# Tuning a minibinder against RuvC

The target is the crossover junction endodeoxyribonuclease RuvC from Alphaproteobacteria.

Target sequence: MRILGLDPSLSSTGWGIIEVESNRMRYVADGYIKTDAKMNIADRLAVIHNCLNEVLAAYRPDEAAIEQVFLNDNPTSTIKLGMARGVVILAPSLFGITVTEYEPNKIKKAVVGVGKAAKNQVETMVKILLPGCRPKNNDSSDALAIAICHFNNRGIRKLGGGS

Starting binder: SLTFRERLRMMREVMASLAEDDRVESGLFMVRDLRLLMAEDAEEGGSDPEEDIEEVKRELREWERELRRMERRQRRRERQ

Predicted structure:
Amino acid sequence: MRILGLDPSLSSTGWGIIEVESNRMRYVADGYIKTDAKMNIADRLAVIHNCLNEVLAAYRPDEAAIEQVFLNDNPTSTIKLGMARGVVILAPSLFGITVTEYEPNKIKKAVVGVGKAAKNQVETMVKILLPGCRPKNNDSSDALAIAICHFNNRGIRKLGGGS
Amino acid sequence: SLTFRERLRMMREVMASLAEDDRVESGLFMVRDLRLLMAEDAEEGGSDPEEDIEEVKRELREWERELRRMERRQRRRERQ
């Protein structure tokens, strides 16, 4: 089965896909979706939707995961991120794929073993944990970390019923 | 692609860059995950025939022993 990790952003949405077989995870693909700030917002959202649909159609993930965000300072930036997140959640949902949210510290704990890891420590661990993975950029690396978090929290790595 | 020795070295570097109180927990997590990756690779017939897997296993056991010693020192500080 396949897990899609998603790191929404109006300017550069990251995505990453891992394969899960028994108690193992394997790198499948990663990428990012850029939009131009000169485009009106409706066109930028359409680019994200259309590109994400291509990813969903090509890779057919079974489950999806997204990072939970906490925004508090800039109303315009908050609204724009919310619009991007809405599209990023909607697209998998239209394919019948459940989207699960994870707190940033839970993602770091799943990848590094502790919740107080720096971004570069997480990114290094993604490459170590996913053989053959060379993430396209920081956004796609973060999306792969989110997918790893979902893998660890499904209970698949714990045999014998101990969660 | 990265060898298991390279992964072990990189994991130790990541662990060393963490706050001291986090190193044992993170290090033991990394030992466990690297063992799973190596076991998975062996089931698939081995990806790098030139890599000395038994030497990497020995180094990993030594690192785990070092982490367990660090863990015992942390526990002793609670008694003082």
């Amino acid at each position: 089965m396949r897990i899609l990790g998603l790191d929404p952003s109006l300017s550069s949405t990251g995505w990453g896909i891992i394969e899960v077989e028994s108690n193992r995870m394997r790198y499948v693909a990663d990428g990012y979706i850029k939009t131009d700030a000169k485009m009106n917002i409706a066109d930028r959202l359409a680019v994200i939707h259309n590109c994400l649909n291509e990813v969903l159609a090509a890779y057919r993930p079974d489950e999806a995961a997204i990072e939970q965000v906490f925004l508090n300072d800039n109303p315009t930036s908050t609204i724009k991120l919310g619009m991007a997140r809405g599209v990023v959640i909607l697209a998998p949902s239209l394919f019948g794929i459940t989207v699960t949210e994870y707190e940033p510290n839970k993602i770091k704990k799943a990848v590094v073993g502790v919740g107080k890891a720096a971004k570069n420590q997480v990114e290094t661990m993604v490459k170590i944990l996913l053989p053959g993975c060379r993430p396209k950029n920081n956004d796609s690396s973060d999306a792969l970390a989110i997918a790893i978090c979902h893998f660890n929290n499904r209970g698949i790595r714990k045999l014998g019923g101990g969660s | 692609s990265l060898t298991f020795r390279e992964r072990l070295r990189m994991m130790r570097e990541v662990m060393a860059s963490l706050a001291e109180d986090d190193r044992v927990e993170s290090g033991l997590f990394m030992v466990r995950d690297l063992r799973l990756l190596m076991a998975e690779d062996a089931e698939e017939g081995g990806s790098d025939p030139e890599e000395d897997i038994e030497e990497v296993k020995r180094e990993l056991r030594e690192w785990e022993r070092e982490l367990r010693r660090m863990e015992r020192r942390q526990r002793r500080r609670e008694r003082q």

Every complex here is a computer model, and every binding outcome is a prediction from those models rather than a measurement.

## 1. F29T and E40L

If F29T and E40L are made, the binder is predicted to bind much worse. In the starting design, F29 on the second helix covers target A110, V111, V112 and G113, while E40 rests against target R24. The variant has no reliable pose. Threonine probably cannot cover that nonpolar patch, and leucine gives up a charge that suits arginine. The start remains the parent.

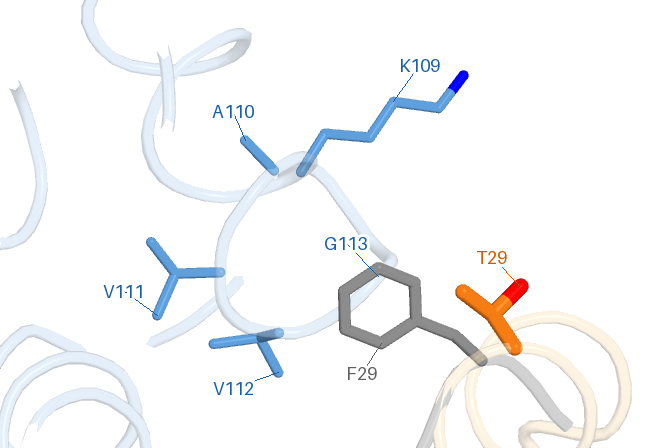
F29T overlaid on the parent's pose near target K109 to G113, with the old side chain gray, the new one orange and target residues blue. Only one of the repeated predictions is pictured each time, with dashes for its possible hydrogen bonds; only those that persist from model to model count as bonds in the text.

## 2. F29Q and D33Y

The predicted outcome of F29Q and D33Y is a large loss in binding. Q29 hydrogen-bonds to the backbone of target K109 and A110 but gives up the ring's packing on A110 to V112. Y33 keeps aspartate's contact with target L129 and adds hydrogen bonds to N152 and the A110 backbone. The new polar contacts probably cannot repay the lost hydrophobic burial, and both changes are dropped.

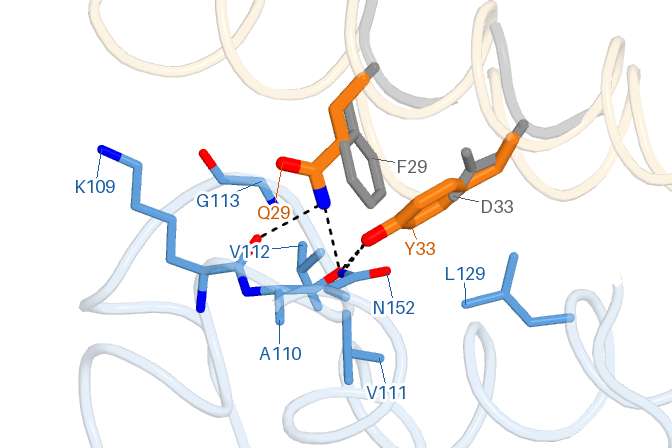
F29Q and D33Y with target K109 to G113, L129 and N152.

## 3. R7K and E25K

As for R7K and E25K, the binder ends up with better predicted binding. On the first helix, R7 lay against target I128 and P131. K7 leaves P131 but keeps I128 and hydrogen-bonds to its backbone, plausibly anchoring this end of the helix. K25 touches target V114 just as glutamate did, while binder V14 slips off target M125. The pair carries forward as the new parent.

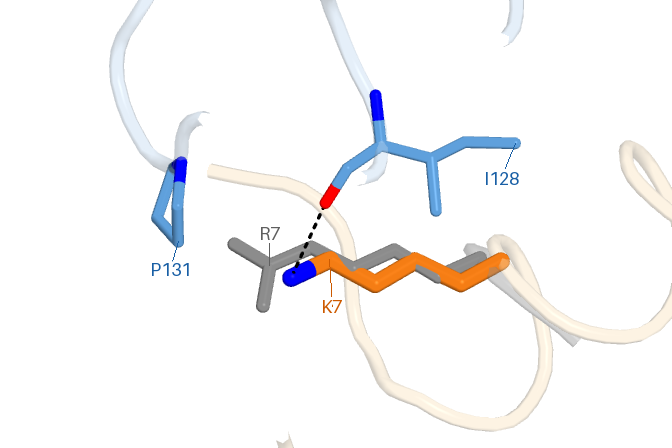
R7K beside target I128 and P131.

## 4. S26M and M30W

With S26M and M30W, expect far weaker binding. The parent's S26 hydrogen-bonds to the backbone of target V112 and sits against V114, and its M30 meets target M125. The variant cannot be placed with confidence. Methionine lacks serine's hydroxyl, and both replacements are larger, so crowding is a reasonable guess. The parent stays.

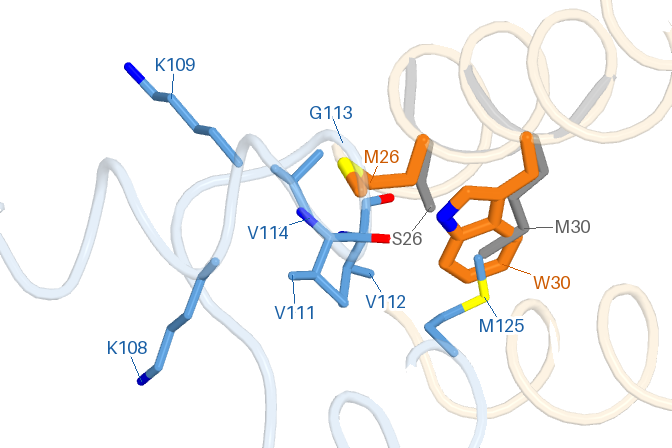
S26M and M30W overlaid on the parent's pose near target V112, V114 and M125.

## 5. S17L and M30S

The result of S17L and M30S is a steep drop in predicted binding. Binder S17 normally hydrogen-bonds to target Q121 through both side chain and backbone, and the variant finds no dependable pose. Leucine cannot supply the side-chain bond, while serine at 30 is probably too short to reach target M125. Either could be responsible, and neither is kept.

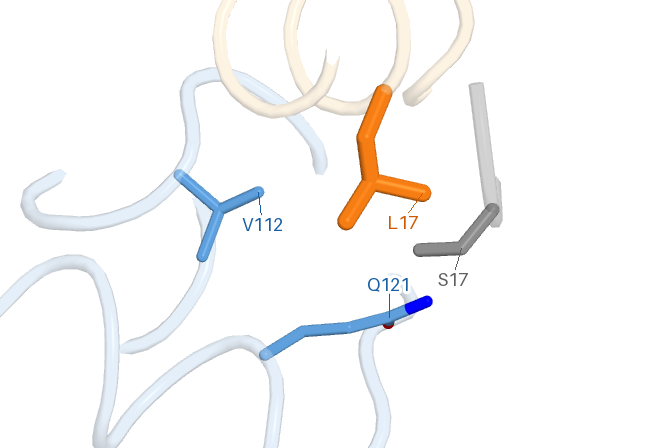
S17L overlaid on the parent's pose beside target V112 and Q121.

## 6. V14L and E43V

For V14L and E43V, modeled binding ends up much worse. L14 keeps valine's contacts with target Q121 and T124 and also reaches M125. V43 loses glutamate's salt bridge to target R24 and makes no lasting contact in its place. That lost pairing is the visible cost, though leucine may also fit less comfortably than its contacts suggest. The parent is unchanged.

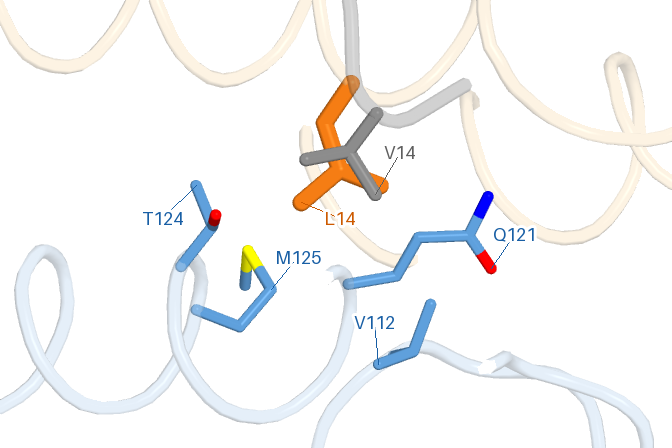
V14L among target V112, Q121, T124 and M125.

## 7. M30L and E40R

If M30L and E40R go in, the binder is expected to bind worse. L30 still touches target M125. R40 gains a hydrogen bond to the backbone of target N23, but puts a positive charge beside R24, where glutamate offered a negative one. Binder K7 also loses its bond to target I128. Repulsion is a plausible contributor, and the pair is discarded.

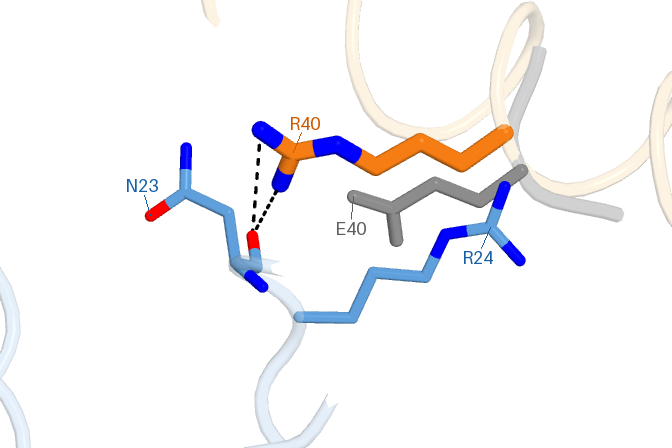
E40R next to target N23 and R24.

## 8. K7V and D22F

The computed effect of K7V and D22F on binding is a large loss. In the parent, K7 bonds to the target's I128 backbone and D22 leans on target V114. No convincing pose emerges for the variant. Valine has neither lysine's reach nor its amine, and phenylalanine may be too bulky at the start of the second helix. Both are left behind.

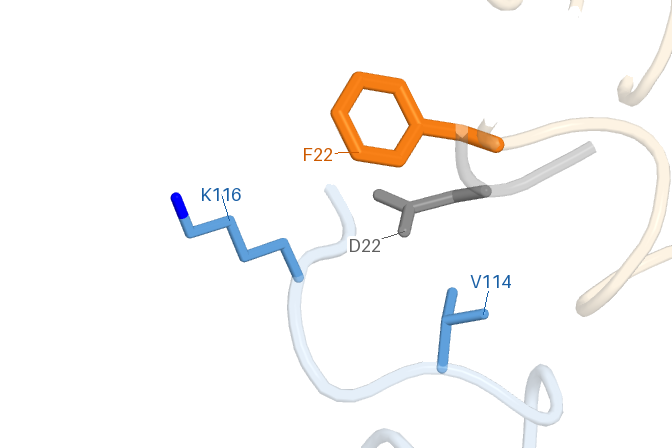
D22F overlaid on the parent's pose near target V114 and K116.

## 9. K7M and V24I

As for K7M and V24I, predicted binding ends up far weaker. Again the pose is uncertain. Methionine approaches lysine's length but cannot donate a hydrogen bond to the target's I128 backbone. Binder V24 has no steady target contact, which points suspicion toward position 7, although isoleucine could disturb the binder's own packing. The parent stands.

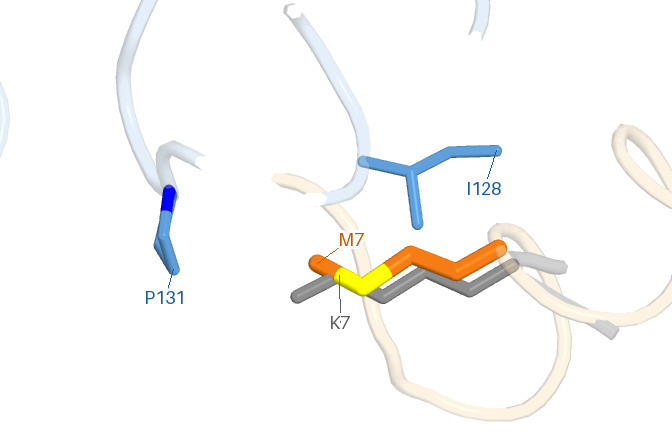
K7M overlaid on the parent's pose beside target I128 and P131.

## 10. S26L and E40R

Make S26L and E40R, and the models predict much poorer binding. They give no trustworthy pose either. Leucine removes the hydroxyl that bonds to the target's V112 backbone, and arginine again brings like charge toward target R24. The drop exceeds that of step 7, which shared E40R, hinting that S26L does harm of its own. Neither is retained.

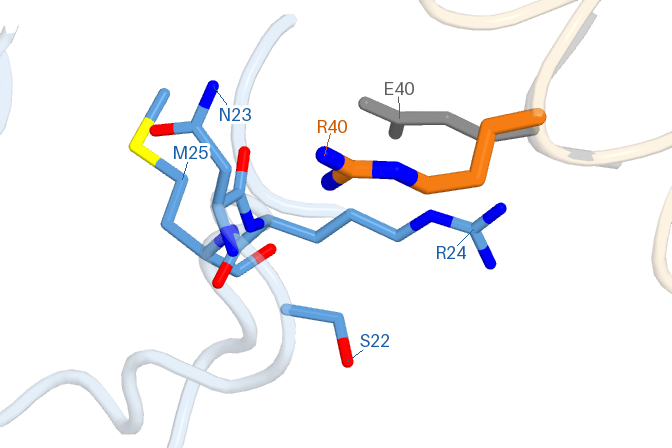
E40R overlaid on the parent's pose near target S22 to M25.

## 11. K25E and D52A

The predicted outcome of K25E and D52A is essentially no change. Binder residue 25 touches target V114 with either charge, and loop residue 52 stays clear of the target as aspartate or alanine. Since this undoes half of step 3 at no evident cost, R7K likely drove that gain, unless D52A masks a loss. The parent keeps K25 and D52.

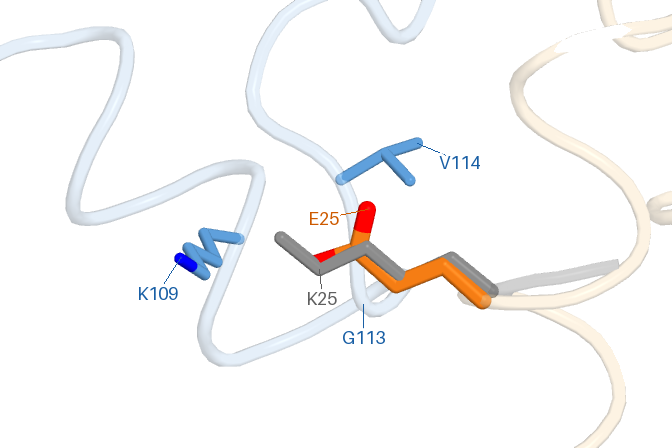
K25E near target K109, G113 and V114.

## 12. S26Q and D33Q

With S26Q and D33Q, the binder ends up binding worse in the models. Q26 preserves the hydrogen bond to the target's V112 backbone but packs against V112 instead of V114. Q33 still meets target L129. Nearby, binder L18 leaves target V112, K25 leaves V114, and S17 loses its backbone bond to Q121. The longer side chain at 26 may push its neighbors away, and the parent holds.

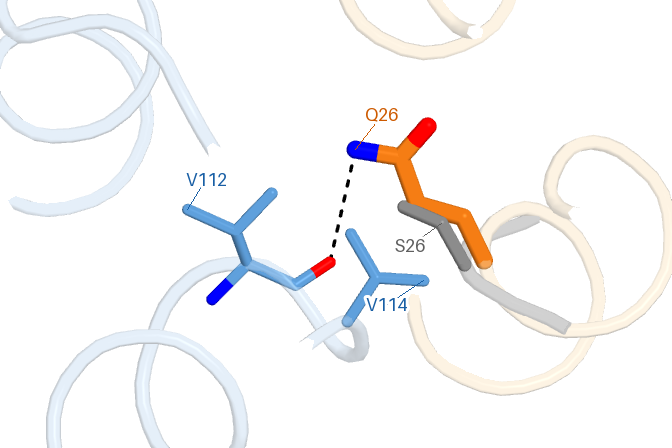
S26Q beside target V112 and V114.

## 13. S26D and E43R

If S26D and E43R are introduced, binding is predicted to be far worse. The complex has no well-defined pose. Aspartate is small but, unlike serine, cannot normally donate a hydrogen bond to a backbone carbonyl, and it is costly to bury near target V112 and V114. R43 replaces a salt-bridge partner for target R24 with a like charge. Neither goes forward.

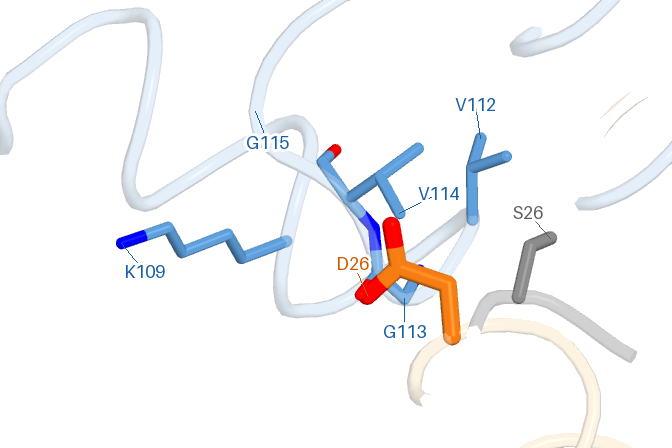
S26D overlaid on the parent's pose near target K109 and V112 to G115.

## 14. L28F and D33W

The outcome of L28F and D33W is an improvement in predicted binding. W33 keeps the contact with target L129 and extends to target M25, while binder V14 regains target M125. A broad indole should suit these greasy side chains better than a carboxylate does. Residue 28 makes no steady target contact before or after, but could help indirectly, so the credit cannot be divided. This becomes the parent.

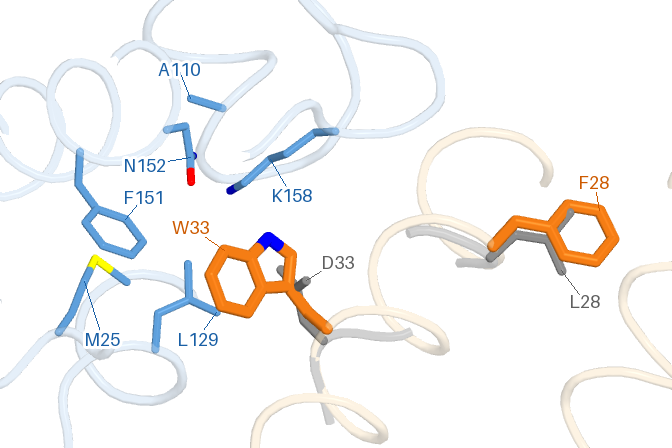
D33W and L28F with target M25, A110, L129, F151, N152 and K158.

## 15. R32I and E40M

As for R32I and E40M, the binder ends up with much weaker predicted binding. I32 loses arginine's contact with target L159, and M40 still touches target R24 but without a complementary charge. The pose shifts, and the first helix loses K7's bond to target I128, V14's contact with M125 and S17's backbone bond to Q121. The old residues may help hold the binder's orientation, and both stay.

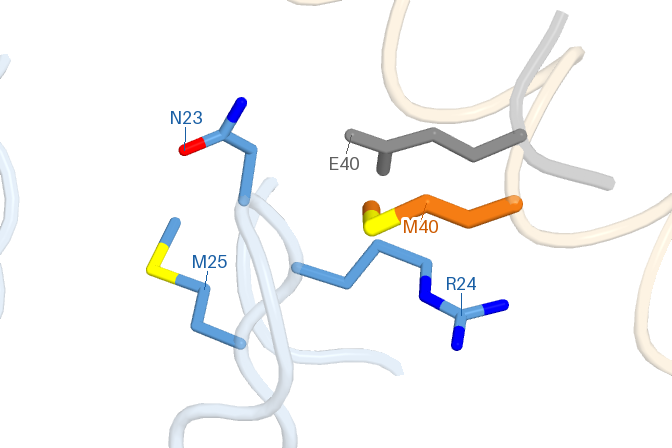
E40M near target N23, R24 and M25.

## 16. L18F and L37V

The modeled result of L18F and L37V is a large loss in binding. F18, in the loop after the first helix, keeps target V112 and V114 and adds A117 and Q121. The shorter V37 no longer reaches target L129. Binder K7 loses its bond to target I128, M10 leaves T124 and V14 leaves Q121. The ring may wedge the first helix outward, though V37 could matter as much. The parent is retained.

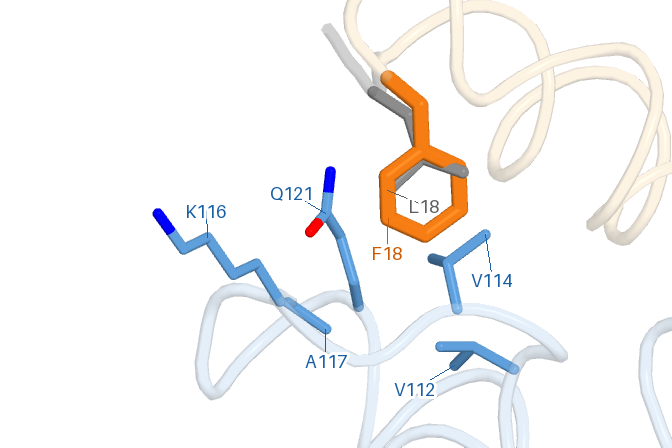
L18F among target V112, V114, K116, A117 and Q121.

## What this target wants

The best design comes from step 14 and carries R7K, E25K, L28F and D33W. It has a confidently modeled interface and is predicted to bind far better than the start.

Final binder: SLTFREKLRMMREVMASLAEDDRVKSGFFMVRWLRLLMAEDAEEGGSDPEEDIEEVKRELREWERELRRMERRQRRRERQ

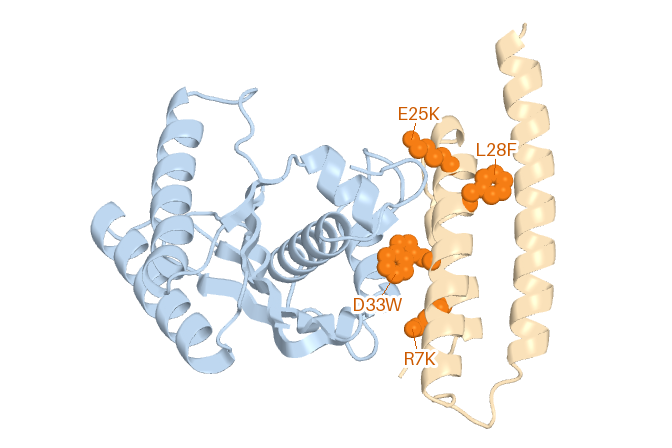
The final complex, with the target pale blue, the binder pale orange and side chains that differ from the start as orange spheres.

The predictions favor a hydrophobic center, though paired changes make each single-residue preference an inference. Binder M10, M11, V14 and M30 cover the target helix bearing T124, M125 and I128. L18 and the F29 ring cover the target's A110 to V114 stretch, while a large aromatic at 33 spans target M25 and L129, with L37 alongside.

Around that center, they favor specific hydrogen bonds: lysine at 7 for the target's I128 backbone, serine at 17 for Q121, and a small donor, serine, at 26 for the V112 backbone. Long R32 reaches target L159. Near target R24 they favor glutamates at 40, 43 and 44, although only E44 forms a salt bridge in the final model. Position 25 appears to accept either charge.

The predictions argue against positive charge near target R24, nonpolar replacements at 7, bulk or negative charge at 26, and giving up the ring at 29. Extra contacts at one residue are not enough either, as the variants with Y33, L14 and F18 each gain some locally yet are predicted to bind much worse.